# Fitting a nanobody to a DjlA domain protein

A glutamate projects from a helix, with an arginine beside it and a valine one turn along. This mix of charge and oily surface marks our site on the target, a co-chaperone DjlA N-terminal domain-containing protein from Pirellulaceae. All structures and binding outcomes here are computed, not measured.

Target sequence, possibly a single domain of the protein: MNYLDELRGIVLADRKITPSEVTLIERYLVADKTLDLDDVKFLVELMKAADEVCPEFDAILFPCVRSVILEDGQVTTDECLVLMELLCSGDEIRQSERNLIDSIFQQIKSPSPEFVRLYNAVFGAACSVN

Starting nanobody: QVQLQESGGGLVQAGGSLRLSCATSTHTDSIYTVAWFRQAPGKEREFVAVLRFDDGSTDYANSVKNRFTISRDNAKNTVYLQMNSLKPEDTAVYYCAALAYSPGGGSGGFSLNWGQGTQVTVSS

Structure prediction before any mutation:
């Protein structure tokens, strides 16, 4: 069982992401040679498994998402799917998640139709100020 | 891109102490977390200690807990690993690694950076 499987087991046991568990996640991310979409998928998986998530998790999640999504200046179909899973992980889209999507959109010069649809779903269609 | 430089390694007798330094090329306010790893010849790299800069939270490998302390000095842009009660099994090349914010138009993405390592040898 690898370190990722151990982290999954810890979160699934109590359905929480605590500050101590965030420190364990930080150990994994620093040890990884590159931050990639698999890292983002793992973080989203943990968030979906948890009923309670500490604020420290967002401090890791959002920069990791930004780094991976913006690496080549475009949002791929696979990346869009991961962003949709992130946004649907709770009952409502949080303001911090809206801020993340807006910041990504502002930095993409020619967003894909999929990402434009995601953006409009988050902020409403014709009323976007961006 | 943050550059990391380890120093302070050397030869020490068992039971002795050594302090490793990890100098960063940028102000530590742009650093999110720093970790120390070590690798002995023919073995896989292993985690030693981690420090989150936001709240000062730390964690340690069980093999070094209560003997090693990770800390920082923001005025010197340096993270330290104080190693006490050293044992021959602590012999390894020690690396620091950091997750740092990429400075770019307010994006706040991460970069992952590793130092080149410093040798610690503990003789019996």
């Amino acid at each position: 069982m690898n370190y990722l499987d151990e982290l999954r087991g810890i979160v699934l046991a109590d359905r929480k992401i605590t500050p101590s568990e965030v420190t364990l996640i930080e150990r994994y991310l620093v040890a990884d040679k590159t931050l990639d979409l698999d890292d983002v998928k793992f973080l989203v998986e943990l968030m979906k498994a948890a009923d309670e998530v500490c604020p420290e998790f967002d401090a890791i999640l959002f920069p990791c998402v930004r780094s991976v999504i913006l690496e080549d200046g475009q949002v791929t179909t696979d990346e869009c799917l991961v962003l949709m899973e992130l946004l649907c992980s709770g009952d409502e889209i949080r303001q911090s998640e809206r801020n993340l999507i807006d910041s990504i959109f502002q930095q993409i010069k020619s967003p894909s139709p999929e990402f434009v649809r995601l953006y409009n779903a988050v902020f409403g269609a014709a009323c976007s100020v961006n | 891109q943050v550059q990391l430089q380890e120093s302070g390694g050397g030869l020490v007798q068992a039971g002795g102490s050594l302090r490793l330094s990890c100098a960063t090329s940028t102000h530590t306010d742009s650093i999110y977390t720093v970790a120390w790893f070590r690798q002995a010849p023919g073995k896989e790299r292993e985690f030693v200690a981690v420090l989150r800069f936001d709240d000062g939270s730390t964690d340690y490998a069980n093999s070094v807990k209560n003997r090693f302390t990770i800390s920082r000095d923001n005025a010197k842009n340096t993270v330290y690993l104080q190693m006490n009660s050293l044992k021959p099994e602590d012999t390894a090349v020690y690396y620091c690694a950091a997750l740092a914010y990429s400075p770019g138009g307010g994006s706040g993405g991460f970069s992952l950076n590793w130092g080149q390592g410093t040798q610690v040898t503990v003789s019996s």

Numbering runs sequentially along each chain, without an antibody scheme. The glutamate is target E26, initially met by Y32 and R52 from the binder's CDR1 and CDR2 loops. The third loop, CDR3, reaches target V30, L35, I60 and P63, while the nanobody framework rests against target R27, V30 and A31.

Each trial mutates the reference, meaning the best design so far, and is compared with it. Mutations are always in the binder.

## 1. A97F

Q: A97 in CDR3 grazes target V30. What does A97F do?

A: It is predicted to be very harmful, and the starting design stays. The variant cannot be placed reliably on the target, so its contacts are unknown. The ring may be too bulky for this spot.

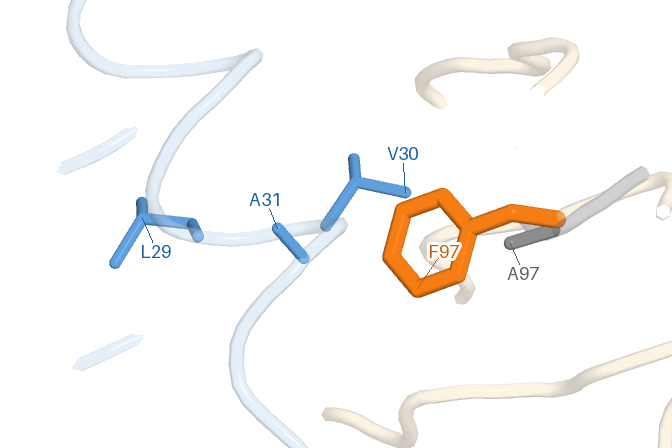
A97F laid onto the earlier pose, with the old side chain gray, the new one orange and target L29, V30 and A31 blue. These views use one predicted model apiece and draw its polar contacts as dashes; some don't hold up in repeat predictions, and the text doesn't count them.

## 2. A98F

Q: Neighboring A98 also just brushes target V30. How does A98F fare?

A: Computed binding goes down, and the mutation is dropped. Again no dependable pose emerges. One possibility is that a large ring disturbs the base of CDR3.

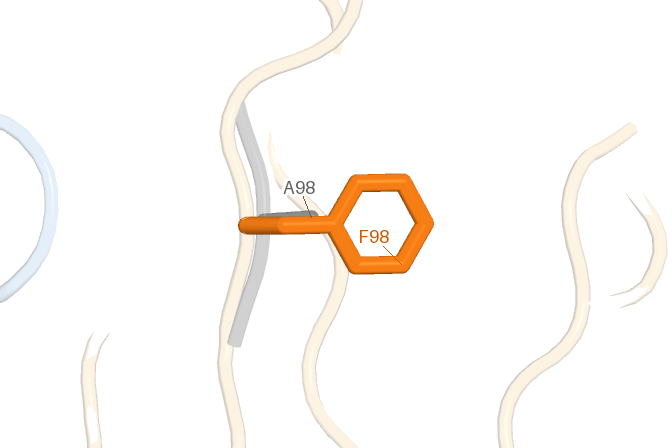
A98F, with no target residue close enough to draw.

## 3. Y32R

Q: Y32 in CDR1 hydrogen-bonds to target E26 and lies against E26, A59 and I60. What follows from Y32R?

A: It is predicted to improve binding and joins the reference. Arginine keeps contact with target I60 and forms a salt bridge with E26. Binder T33 also gains a hydrogen bond to E26 and contact with target V30. Arginine probably fits because its long stem covers surface while its positive tip pairs with the acid.

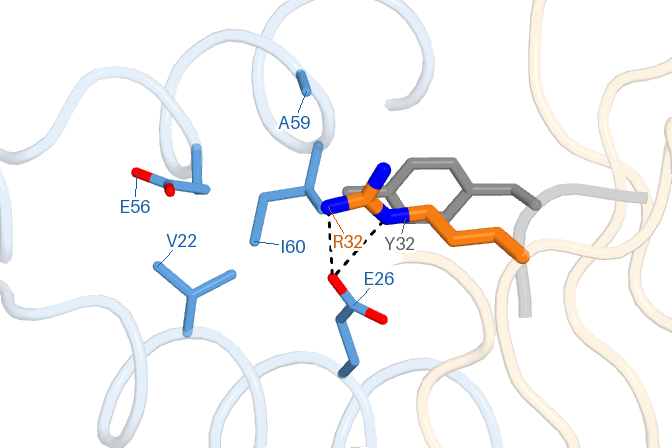
Y32R with target V22, E26, E56, A59 and I60.

## 4. G106V and F110I

Q: In CDR3, G106 has no lasting contact, while F110 touches target L35, I60, P63 and C64 and makes a backbone hydrogen bond to S67. What about G106V with F110I?

A: The pair is computed to be favorable, and both carry forward. I110 retains target P63, C64 and the S67 bond, and V106 skims target R66. Binder R32 gains a hydrogen bond to the target's E56 backbone, binder S57 bonds to target T23, and binder L99 meets target L35, though R52 loses its salt bridge to target E26. A smaller residue at 110 may let the interface settle differently, but neither mutation is tested alone.

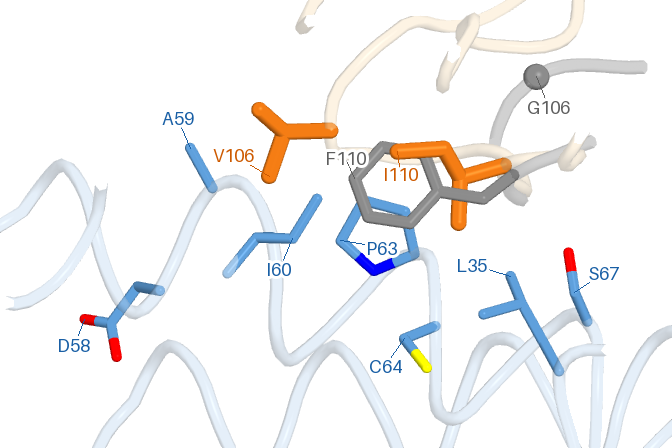
F110I and G106V with target L35, I60, P63, C64 and S67.

## 5. R52K

Q: R52 in CDR2 hydrogen-bonds to target T23 and the P19 backbone, and leans on E26. What happens with R52K, which keeps the charge?

A: The swap is predicted to impair binding, so R52 stays. Lysine touches target T23 and E26 without those hydrogen bonds. Arginine's broad head, able to donate bonds in several directions, seems to matter beyond its charge.

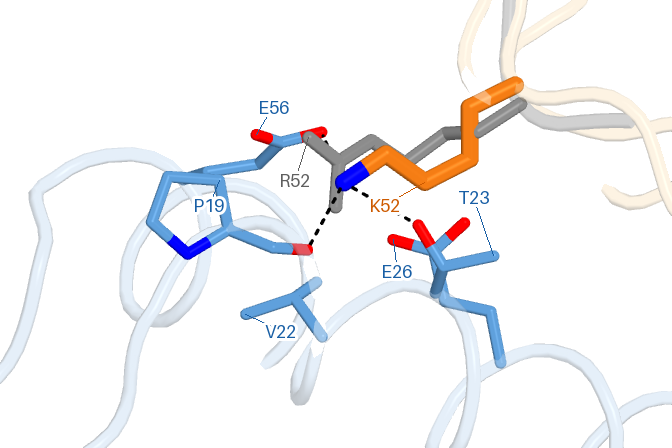
R52K with target P19, V22, T23, E26 and E56.

## 6. Y101M

Q: Y101 in CDR3 rests on target P63 and hydrogen-bonds to the A59 backbone. How does Y101M compare?

A: It is computed to be unfavorable and is set aside. Methionine keeps P63 but loses the hydrogen bond, and nearby nonpolar contacts reshuffle. Tyrosine probably earns its place by offering both a ring and a hydroxyl.

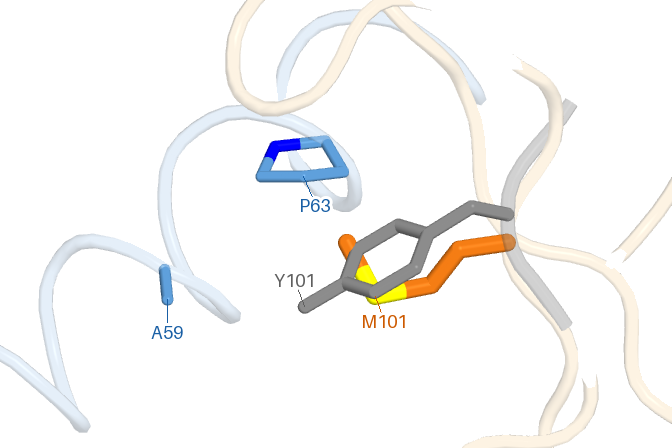
Y101M with target A59 and P63.

## 7. V50L and D55R

Q: In CDR2, V50 contacts target R27, and D55 lightly touches target P19. What do V50L and D55R do together?

A: Computed binding goes up, and both enter the reference. L50 reaches target E26 as well as R27. R55 lies against target P19 and forms a salt bridge with E56. Some contacts lapse, including binder S57's bond to target T23. Replacing an acid near E56 with a base plausibly helps, as may leucine's longer reach, but their shares cannot be separated.

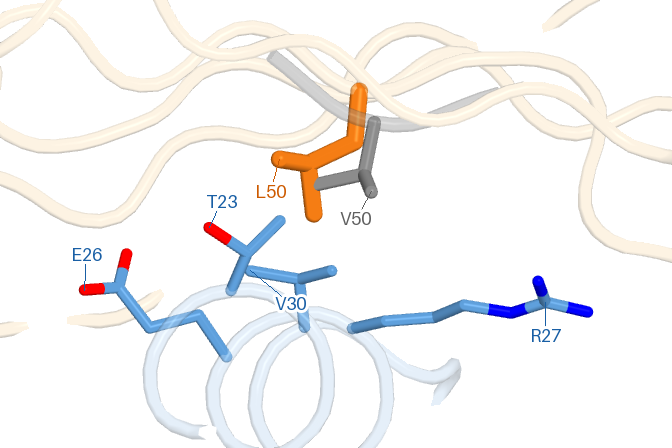
V50L with target T23, E26, R27 and V30.

## 8. D54Y

Q: D54 in CDR2 makes only glancing contact with target E56. What is the effect of D54Y?

A: It is predicted to be harmful, and D54 remains. Tyrosine finds no stable partner, and binder R52 loses contact with target E56. The aspartate may help shape its loop, though the contacts explain little.

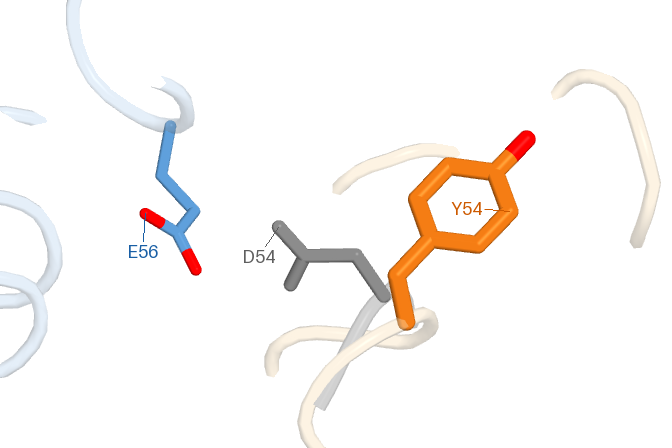
D54Y with target E56.

## 9. L50A and R55D

Q: L50 sits against target E26 and R27, while R55 touches target P19 and pairs with E56. What comes of L50A with R55D?

A: The combination is predicted to be severely damaging and is discarded. No trustworthy pose results. Shortening the leucine probably leaves a gap, while aspartate puts negative charge back near target E56. Either or both could be responsible.

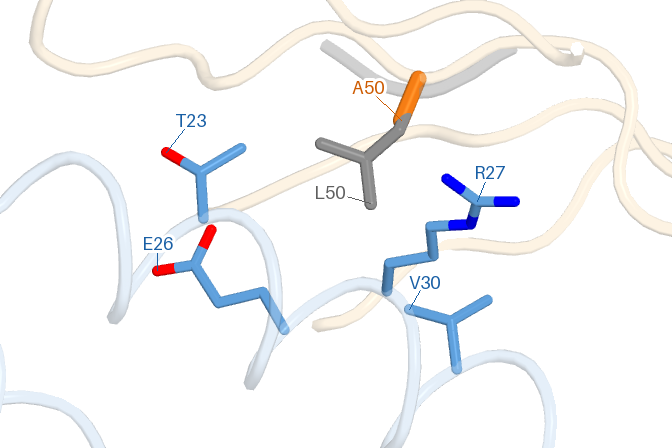
L50A with target T23, E26, R27 and V30.

## 10. R32Q and V106I

Q: R32 pairs with target E26, bonds to the E56 backbone and touches A59 and I60. V106 now lies against target R66, S67 and L70. How do R32Q and V106I fare?

A: Computed binding goes down sharply, and the reference holds. Q32 only brushes target E26, A59 and I60, while I106 makes a backbone hydrogen bond to target R66. Binder R52 loses its bonds to target P19 and T23. Removing the charge at 32 is a plausible cause, though V106I may contribute.

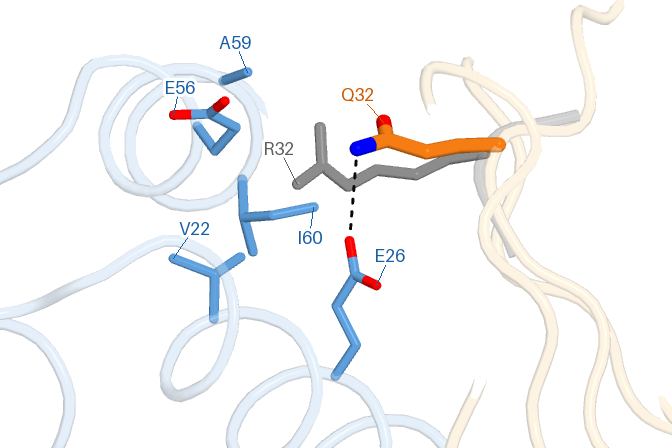
R32Q with target V22, E26, E56, A59 and I60.

## 11. R32F and I110F

Q: R32 engages target E26 and its surroundings, and I110 covers target P63 and C64. What if R32F and I110F put rings at both sites?

A: This is computed to be unfavorable, and neither is kept. F32 touches target E26, A59 and I60 but lacks arginine's polar bonds. F110 adds target I60, while binder R52 again loses its bonds to target P19 and T23. Nonpolar contact apparently does not make up for the missing polar network.

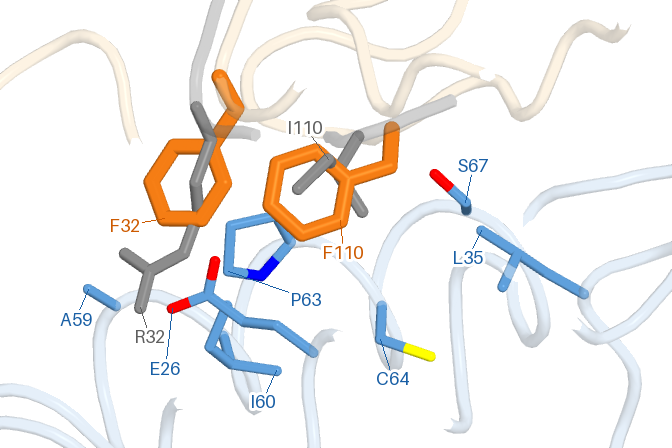
I110F and R32F with target E26, A59, I60, P63 and C64.

## 12. R32T and R55H

Q: R32 and R55 form salt bridges with target E26 and E56, respectively. What happens with R32T and R55H?

A: They are predicted to impair binding greatly, so both arginines stay. T32 has no lasting contact, and H55 scarcely reaches target E56. These shorter, largely uncharged side chains seem poorly suited to the target's acids, though the loss cannot be assigned to just one.

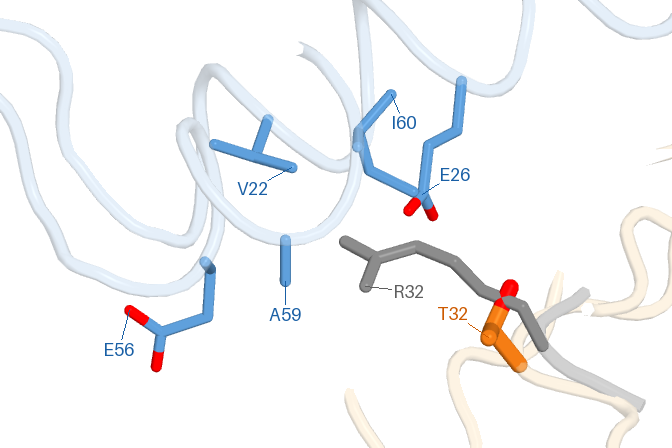
R32T with target V22, E26, E56, A59 and I60.

## 13. G108D

Q: G108 in CDR3 makes a backbone hydrogen bond to target R66. What does G108D change?

A: It is predicted to be harmless but no real gain, and the reference is unchanged. Aspartate keeps the bond and adds a salt bridge to R66, while binder V106 loses contact with target R66 and L70. The gain and loss may cancel.

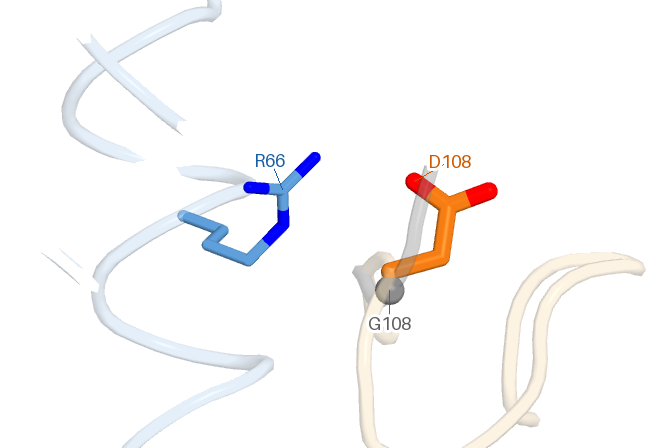
G108D with target R66.

## 14. S111T

Q: S111 in CDR3 grazes target L35. How does S111T compare?

A: It is predicted to be tolerated, with binding about the same, and is not adopted. Threonine touches L35 just as lightly, so its extra methyl group appears to have little to do.

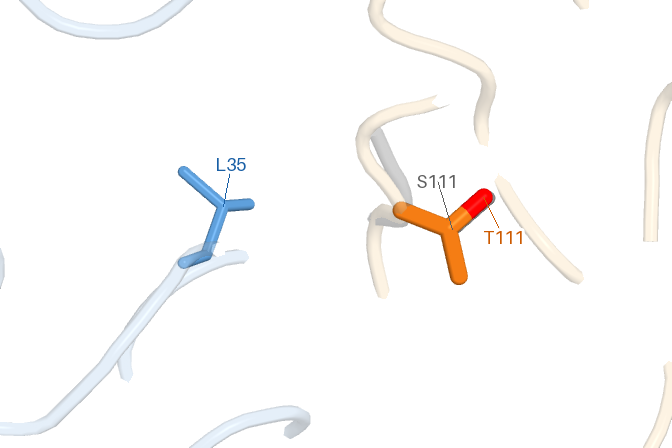
S111T with target L35.

## 15. R32M and S107Q

Q: R32 contacts target E26, E56, A59 and I60, and S107 in CDR3 makes a backbone hydrogen bond to the target's Q107. What about R32M with S107Q?

A: The pair is computed to be strongly unfavorable and is dropped. M32 keeps only target I60, and the binder's new glutamine lies against target R66 and S103. Binder R52 loses contacts with target P19, V22 and E56. Length without charge seems insufficient at 32, although the second mutation clouds that reading.

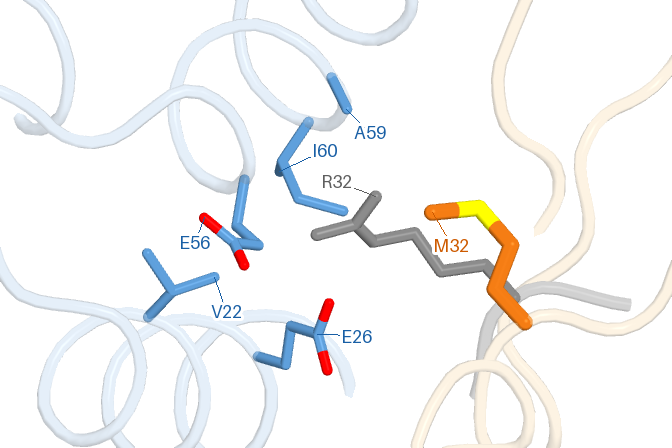
R32M with target V22, E26, E56, A59 and I60.

## 16. T33V and Y101L

Q: T33 in CDR1 hydrogen-bonds to target E26, while Y101 bonds to the target's A59 backbone and touches P63. What follows from T33V and Y101L?

A: Computed binding goes down, and neither carries forward. V33 still touches target E26 and L101 still meets target P63, but both hydrogen bonds vanish. The missing hydroxyls are a likely reason, consistent with Y101M.

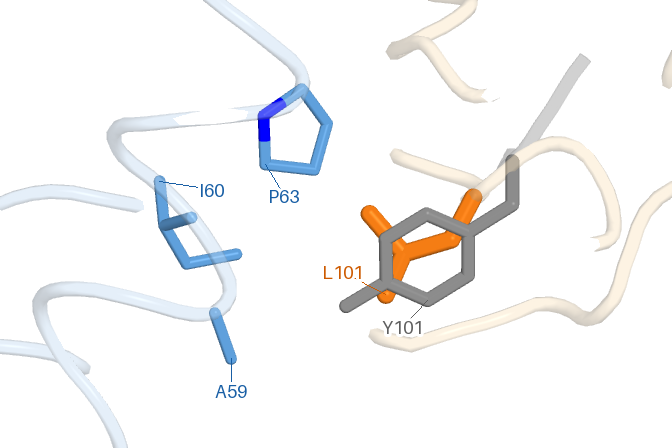
Y101L with target A59, I60 and P63.

## 17. G108D and I110R

Q: G108 bonds to target R66, while I110 covers target P63 and C64 and bonds to S67. What do G108D and I110R do together?

A: They are predicted to be highly damaging, and the reference stands. The binder shifts on the target: D108 has no steady partner, R110 bonds to the target's L29 backbone, and R32 loses its salt bridge to target E26. Since G108D alone changes little, the likelier cause is I110R, which brings charge to a nonpolar patch.

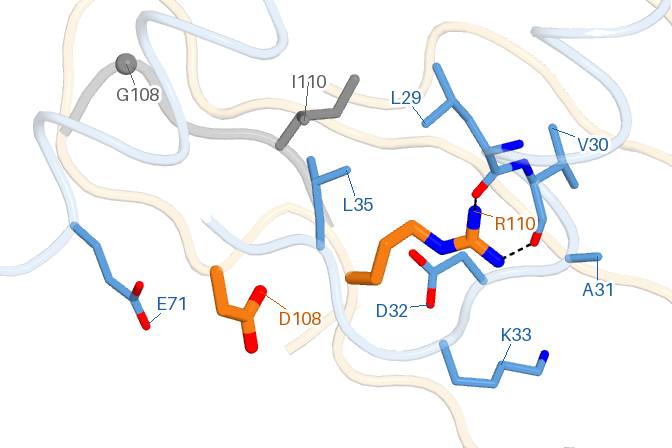
I110R and G108D, with the old binder laid onto the new pose, near target L29, V30, K33, L35 and E71.

## The resulting design

The best design comes from trial 7 and carries Y32R, V50L, D55R, G106V and F110I. Its predicted binding is far better than the starting design's, and its interface is modelled with confidence.

Final sequence: QVQLQESGGGLVQAGGSLRLSCATSTHTDSIRTVAWFRQAPGKEREFVALLRFDRGSTDYANSVKNRFTISRDNAKNTVYLQMNSLKPEDTAVYYCAALAYSPGGVSGGISLNWGQGTQVTVSS

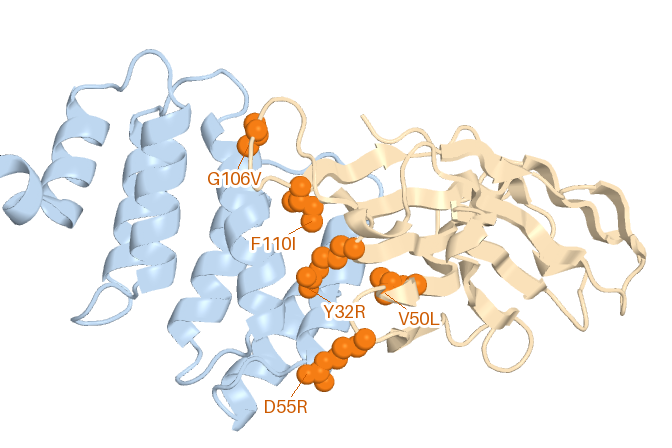
The whole final complex, with the target pale blue, the binder pale orange and side chains that differ from the start as orange spheres.

## What this target wants

The predictions favor arginines facing target E26 and E56, at binder positions 32, 52 and 55. Single mutations support R32 over tyrosine and R52 over lysine. The case for R55 rests on paired mutations, as does that for leucine at 50 and a hydroxyl at 33.

Around target P63 and C64, they favor a nonpolar side chain such as isoleucine at binder position 110, and a tyrosine at 101 that can also hydrogen-bond. Binder V106 extends the interface to target L70, while binder A35, F37, L99, L112 and W114 cover target V30, A31 and L35. Binder F47 and D59 meet target R27, though neither is varied here.

The computed results argue against bulky rings at binder positions 54, 97 and 98, positive charge at 110, and giving up the polar bonds at 32, 52 and 101.